# Side-chain edits in a minibinder against an HPF/RaiA protein

The site on this HPF/RaiA family ribosome-associated protein from Chromatiaceae mixes greasy side chains with charged ones. A binder has to cover methionine and leucine while accommodating the acids and bases beside them.

Target sequence: MSVRISGDMLALDRKIKKRINQLAAALEARFPNQPLEIQARISEEFDQLHGHRVRCELLTVAQERQQVIVREARKQAEEAIDAAFAGLKTKLRRLRTRDLGKQLKQTMLHATGT

Starting minibinder, 86 residues: MSREEEIFVFEFFAGALGRNERELKAKAPGAPRRKVLAALAAYLRFKRVYDDYRRKVLAGEIRLTEDRIQELMRLYKATRRKLDEL

A model of the two together, with the target as the first chain:
């Protein structure tokens, strides 16, 4: 299990680190056959339209070397982190569903071989 | 924590202080005086502790411990709250 946390001074915040590690551990429990190496970047974002926000960016490599990237920004750090991990979970579930479908089709092709 | 890592952390908080100061200057003319003074007070508390810790760490008098990093983080957050009210 590997979570690398980076960014600006927000990456040093004990509560932020704790939340990211908790959500990463929960995510790995949902995908036990897939070792996840998660890179989390947390930083301030200053946007002319939205003003000050916290940005959470998650990067991991899924099965078949496919990169998955999620980016969320919210007024509060916890909100950005939660949204980013929810988005990552959704993307990984979609990829898992596609992979199971491919494996089923391959198995059926081999079993029905002529 | 190595000396190089301590310097890196100070650079992070120096960046945050700089951004806080620029935001305060930008928002002050359009905000109630009471709120500007509260934000300024929070910023100055943050800056004072930052300057004190940086001076002492570079002089070898103290180390930049986890507790001191979290204290700086709390001061940043207090400043952030006041800036958000402007």
């Amino acid at each position: 299990m590997s979570v690398r946390i980076s960014g600006d001074m927000l990456a040093l915040d004990r509560k932020i680190k704790k939340r990211i590690n908790q959500l990463a551990a929960a995510l790995e429990a949902r995908f036990p056959n897939q070792p996840l190496e998660i890179q989390a970047r947390i930083s301030e974002e200053f946007d002319q339209l939205h003003g000050h926000r916290v940005r959470c960016e998650l990067l991991t490599v899924a099965q078949e070397r496919q990169q998955v990237i999620v980016r969320e920004a919210r007024k509060q750090a916890e909100e950005a982190i939660d949204a980013a991990f929810a988005g990552l979970k959704t993307k990984l579930r979609r990829l898992r569903t596609r992979d199971l479908g491919k494996q089923l089709k391959q198995t059926m092709l081999h079993a029905t071989g002529t | 924590m190595s000396r190089e890592e301590e310097i890196f952390v100070f650079e992070f908080f120096a960046g945050a202080l700089g951004r806080n100061e620029r935001e305060l200057k930008a928002k002050a003319p359009g905000a109630p005086r009471r709120k500007v003074l509260a934000a300024l007070a929070a910023y100055l508390r943050f800056k004072r502790v930052y300057d004190d810790y940086r001076r002492k760490v570079l002089a070898g008098e103290i180390r930049l411990t986890e507790d001191r990093i979290q204290e700086l983080m709390r001061l940043y957050k207090a400043t952030r709250r006041k800036l958000d009210e402007l």

The target's M9, L10, L12, R14 and K17 lie in helices, G7, E44, F46 and H52 in strands, and D8 and D13 in loops. The binder meets them with helices 1 and 3.

Nothing here has been made or tested; all structures and binding outcomes are computed. Each variant is compared with the template, the best design so far, and its edit is carried forward only if it improves on it.

## Y76W

The edit Y76W is made in helix 3, and the predicted outcome is an improvement in binding. Tyrosine packs against target M9 and E44 and hydrogen-bonds to E44. Tryptophan gives up that bond, keeps the packing and reaches target L10, which binder M73 stops touching. A broader ring probably covers this patch well enough to outweigh the lost bond. This variant becomes the template.

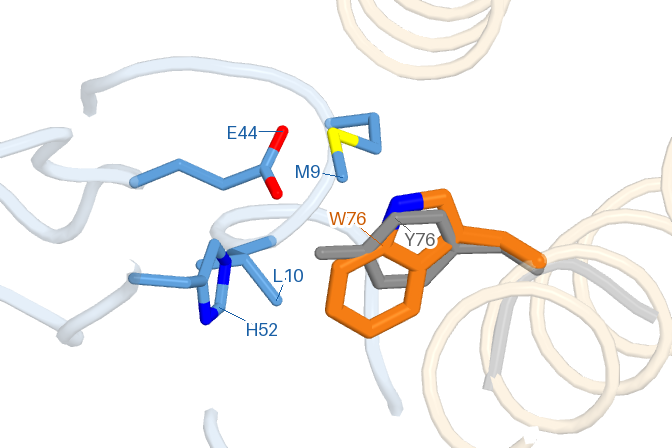
Y76W beside target M9, L10, E44 and H52, with the old side chain gray, the new one orange and target residues blue. Dashes in these pictures mark polar contacts in a single prediction; the discussion ignores those that don't recur across predictions.

## E66G

With E66G in place, the target is predicted to be engaged far less well than by the template. This helix 3 glutamate forms a salt bridge with target R14, whereas glycine makes no lasting contact. Binder M73 regains target L10, to little apparent benefit. Removing a long polar side chain near the target's basic residues is a plausible cause, and glycine may also loosen the helix.

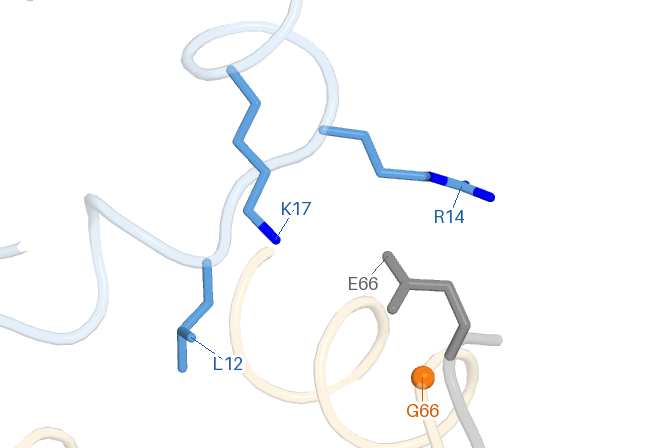
E66G with target L12, R14 and K17.

## Q70M

Variant Q70M is predicted to be strongly affinity-lowering. From helix 3, glutamine hydrogen-bonds to the backbone of target L12 and R14 and rests against R14. With methionine, the binder cannot be placed reliably. Methionine has similar reach but lacks the amide, which suggests that these backbone bonds help fix the binder's position.

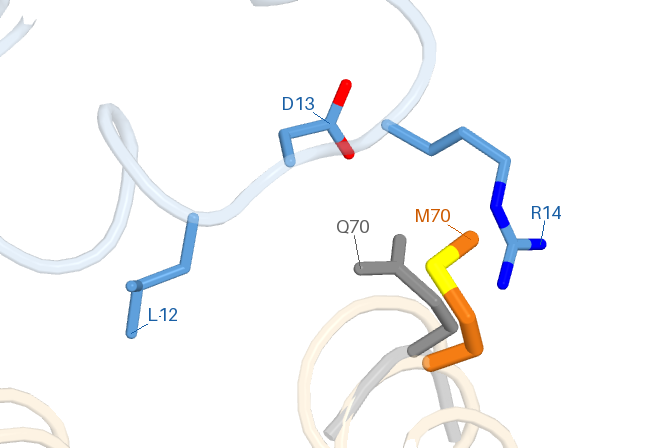
Q70M laid onto the template's pose, with target L12, D13 and R14.

## W76R

As a variant of the template, W76R is a much weaker binder in the prediction. Tryptophan lies against target M9, L10 and E44, while the arginine variant has no well-defined binding mode. Arginine could in principle pair with E44, but a flexible, charged side chain is probably a poor cover for methionine and leucine.

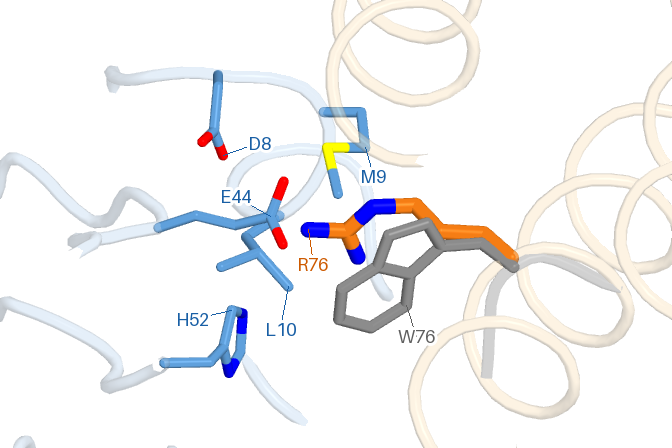
W76R laid onto the template's pose, with target D8, M9, L10, E44 and H52.

## M73I

The M73I change seems to do little to predicted binding. Methionine in helix 3 touches target M9 and D13; isoleucine keeps D13 and trades M9 for L12. Binder R19 also loses a salt bridge to target D8. The position apparently accepts either medium-sized aliphatic side chain. The template keeps methionine.

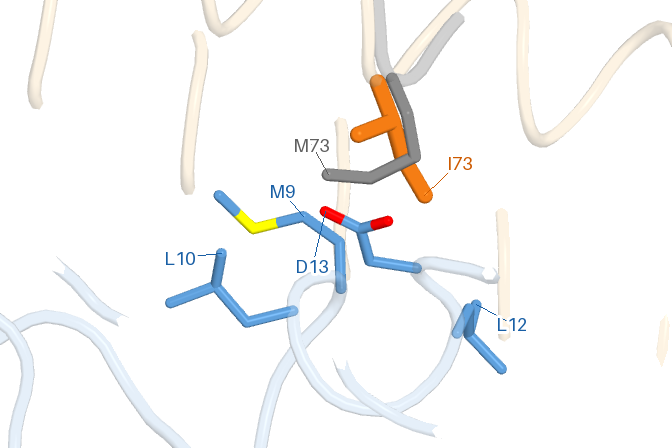
M73I with target M9, L10, L12 and D13.

## D67N

In this model, D67N appears to leave the binder no better or worse at binding. Aspartate and asparagine alike only graze target R14 from helix 3. The edit removes a charge while preserving shape, so that charge seems to matter little in this template. Aspartate stays.

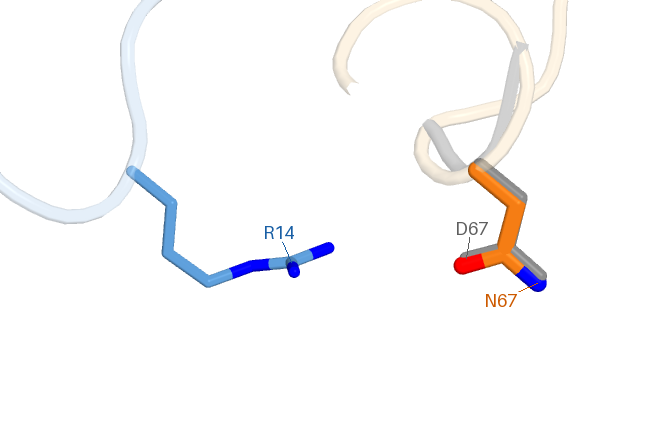
D67N with target R14.

## E66A

The edit E66A is made, and the computed outcome is a steep decline in binding. The glutamate that pairs with target R14 is gone, and the complex becomes uncertain. Alanine favors helices, so glycine's flexibility alone is unlikely to explain E66G. Both edits remove a polar group able to reach the target.

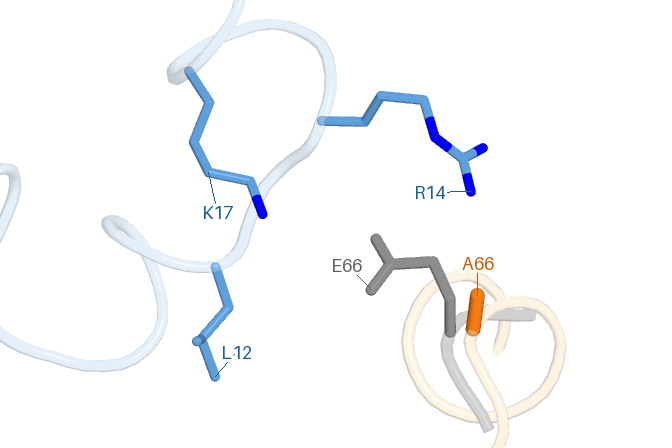
E66A laid onto the template's pose, with target L12, R14 and K17.

## E23R

With E23R in place, modelled binding is far worse than the template's. This helix 1 glutamate only brushes target F46, yet the arginine variant yields no dependable placement. The charge reversal could disturb the binder's own electrostatics, but the contacts do not explain the loss.

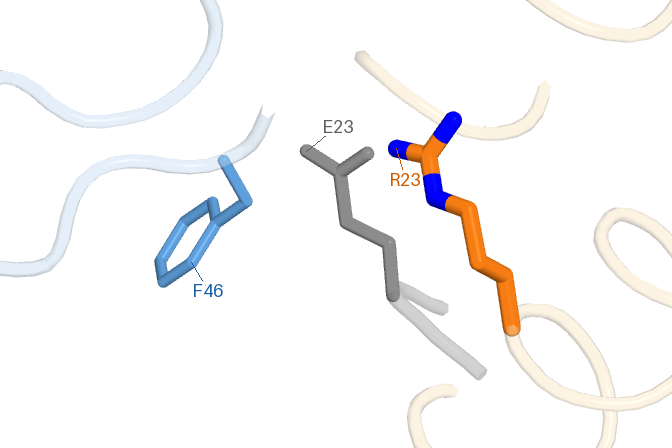
E23R with target F46.

## E23M

Variant E23M is also predicted to be strongly affinity-lowering. A hydrophobic side chain might suit the neighboring target F46, but again the binding arrangement is left unresolved. Since neutral and positive replacements both fare badly, glutamate may have a role that its faint target contact does not reveal.

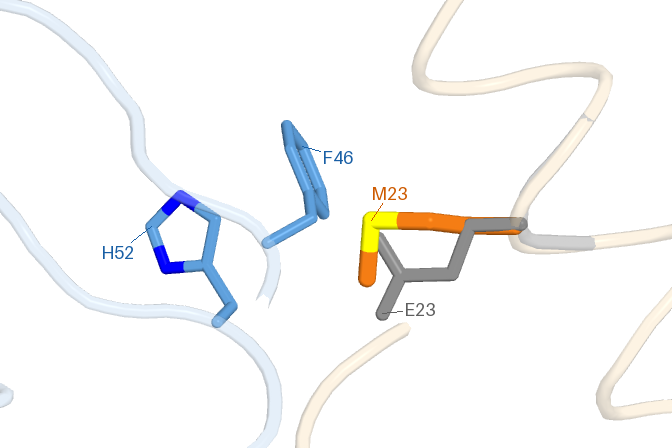
E23M laid onto the template's pose, with target F46 and H52.

## R80K

Relative to the template, R80K is expected to bind much more weakly. Arginine in helix 3 packs against target H52, and with lysine no trustworthy complex emerges. The charge is unchanged, so the difference may lie in arginine's extra reach or its flat guanidinium group, which suits contact with a histidine ring.

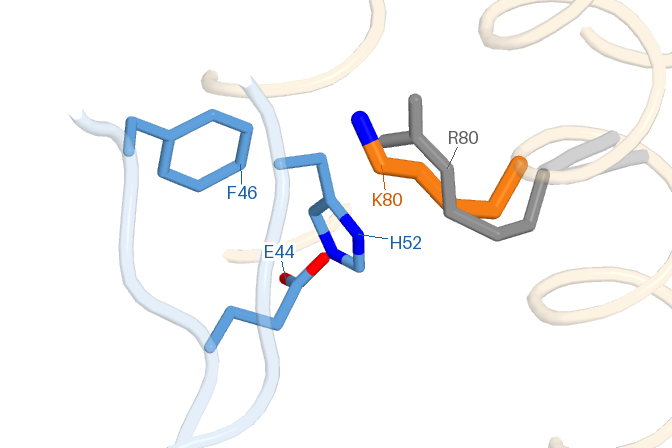
R80K laid onto the template's pose, with target E44, F46 and H52.

## F13Y

The F13Y change seems to hurt predicted binding. Either ring contacts target M9 from helix 1, and the losses appear on helix 3. Binder I69 leaves target L12, and binder Q70 loses its hydrogen bonds to the backbone of target L12 and R14. Making room for the hydroxyl may shift the neighboring contacts out of register.

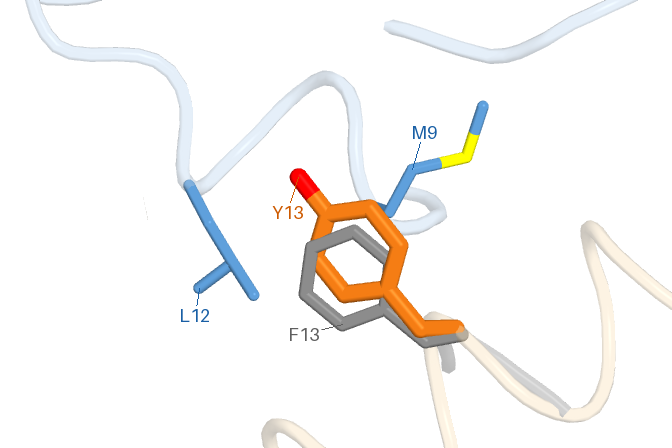
F13Y with target M9 and L12.

## F12K

In this model, F12K appears to make the binder better at binding the target. Phenylalanine in helix 1 lies against target D8, M9 and L12. Lysine keeps these contacts and adds a hydrogen bond to the backbone of target G7. A slimmer, flexible chain may fit here more easily than a ring, and the new bond need not be the cause of the gain. This variant becomes the template, carrying Y76W+F12K.

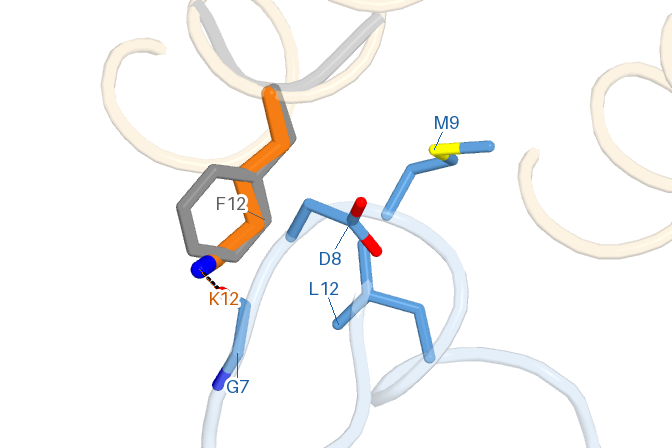
F12K with target G7, D8, M9 and L12.

## F13A

The edit F13A is made, and the predicted outcome is a decline in binding. In the current template, phenylalanine touches target M9 and L12; alanine retains only M9. Binder F46 now contacts target M9 and binder M73 contacts target L12, while binder D67 loses the salt bridge it makes with target R14 in this template. The repacking apparently cannot replace the ring. Together with F13Y, this suggests a space closely fitted to phenylalanine.

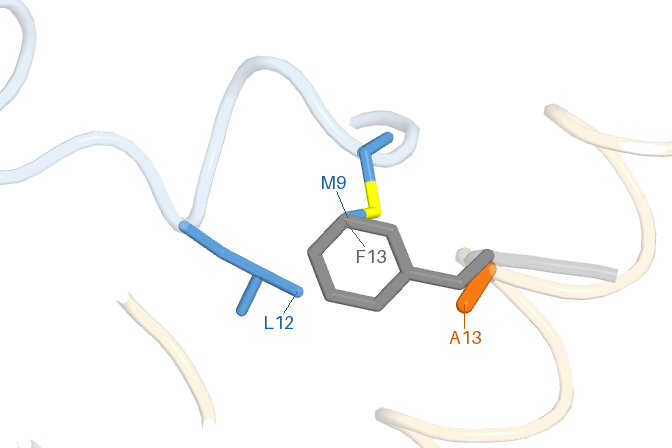
F13A with target M9 and L12.

## W76L

With W76L in place, the target is predicted to be bound far less well than by the template. Leucine holds on to target M9 but loses L10 and E44. Hydrophobicity alone therefore seems insufficient. The order of the variants here, tryptophan over tyrosine and far over leucine or arginine, points to a need for a broad aromatic surface.

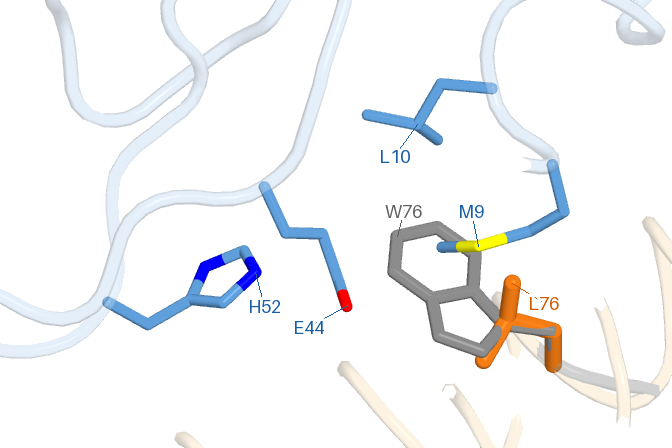
W76L with target M9, L10, E44 and H52.

## E66Q

Variant E66Q is predicted to be roughly affinity-preserving. In this template, the glutamate pairs with target K17. Glutamine makes only glancing contact with target R14 and K17, and binder I69 loses target L12. The salt bridge thus looks dispensable. Set against glycine and alanine on the earlier template, this suggests that length and polarity matter more than charge, although the contacts do not show why. Glutamate stays.

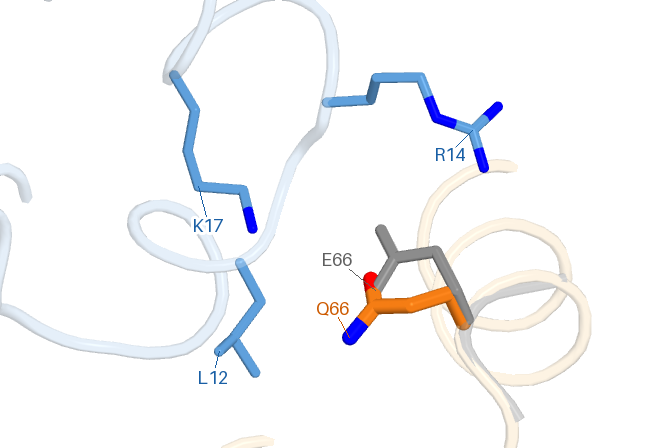
E66Q with target L12, R14 and K17.

## A16M

As a variant of the template, A16M is a much weaker binder in the calculation. Both side chains touch target M9 from helix 1, but methionine rearranges its neighbors. Binder V9 moves from target L12 to M9, binder K12 loses its bond to target G7 and its packing on D8, and binder M73 gains target L10. The extra bulk probably crowds a spot where alanine lets the helix sit close.

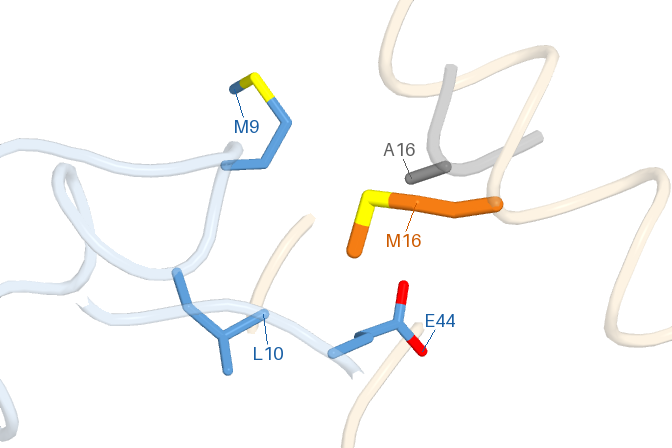
A16M with target M9, L10 and E44.

## K12L

The K12L change seems to make little difference to predicted binding. The binder's new leucine packs against target D8, M9 and L12, as lysine does, but cannot hydrogen-bond to G7. Neither that bond nor the positive charge appears essential, which supports the idea that F12K helps by replacing the ring with an aliphatic chain. The template keeps lysine.

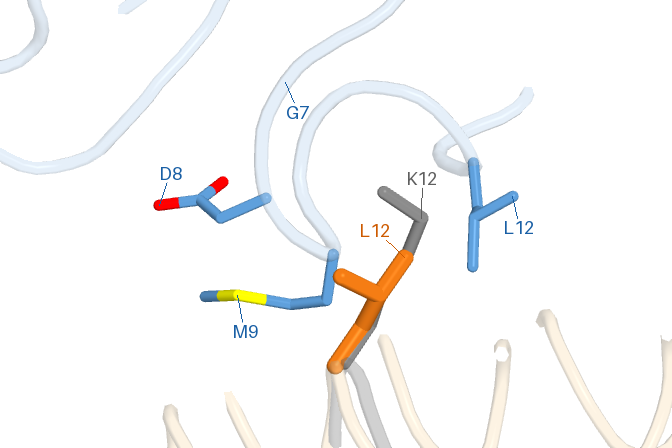
Binder K12L with target G7, D8, M9 and L12.

## M73Y

In this model, M73Y appears to leave the binder much worse at binding. Tyrosine keeps methionine's contacts with target M9 and D13 and adds L10. However, binder I69 loses target L12, and binder K77 loses its salt bridge to target D13. With isoleucine tolerated here, the likely problem is a bulky, rigid ring that displaces neighboring contacts.

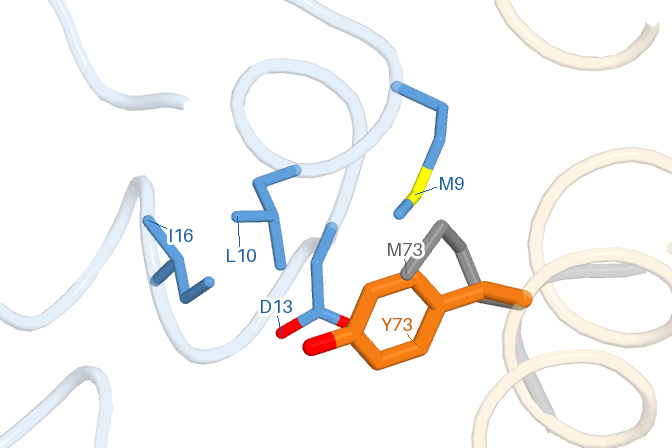
M73Y with target M9, L10, D13 and I16.

## Final design

The best design overall is Y76W+F12K. It is predicted to bind far better than the starting minibinder, and its interface is modelled with confidence.

Final sequence: MSREEEIFVFEKFAGALGRNERELKAKAPGAPRRKVLAALAAYLRFKRVYDDYRRKVLAGEIRLTEDRIQELMRLWKATRRKLDEL

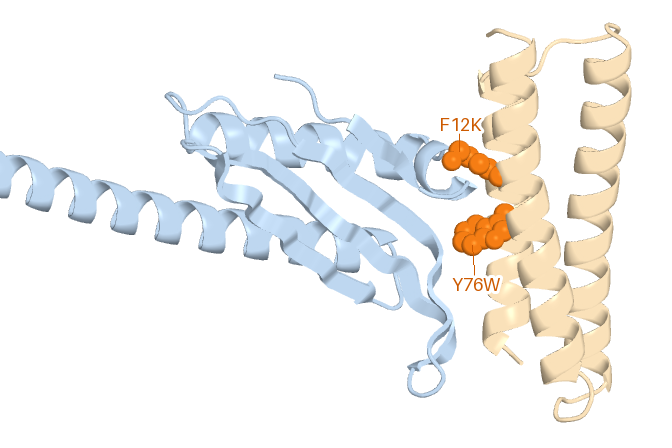
The final complex, with the target pale blue, the binder pale orange and the side chains that differ from the start as orange spheres.

## What this target wants from a binder

The predictions favor closely fitted cover for target M9, L10 and L12. On binder helix 3, that means a broad aromatic at 76, with tryptophan the best tried, and methionine or isoleucine at 73. On helix 1, it means phenylalanine at 13, a small residue at 16, and lysine or leucine in preference to phenylalanine at 12. Binder V9 and I69 also cover target L12, but are not varied here.

Around this patch, the predictions favor glutamine at binder position 70 for the target's backbone, arginine at 80 against target H52, and a long polar residue at 66 near target R14 and K17. Glutamate at 23 is worth keeping, though the reason is unclear. Binder R19 pairs with target D8 and E44, and binder K77 with target D13, but neither is tested by an edit of its own.

The computed outcomes argue against adding bulk at 16, a ring at 73 or a hydroxyl at 13, and against shortening 13, 66 or 76. Some individual polar contacts, such as those at 12 and 66, can go at little predicted cost when a suitable side chain still fills the position.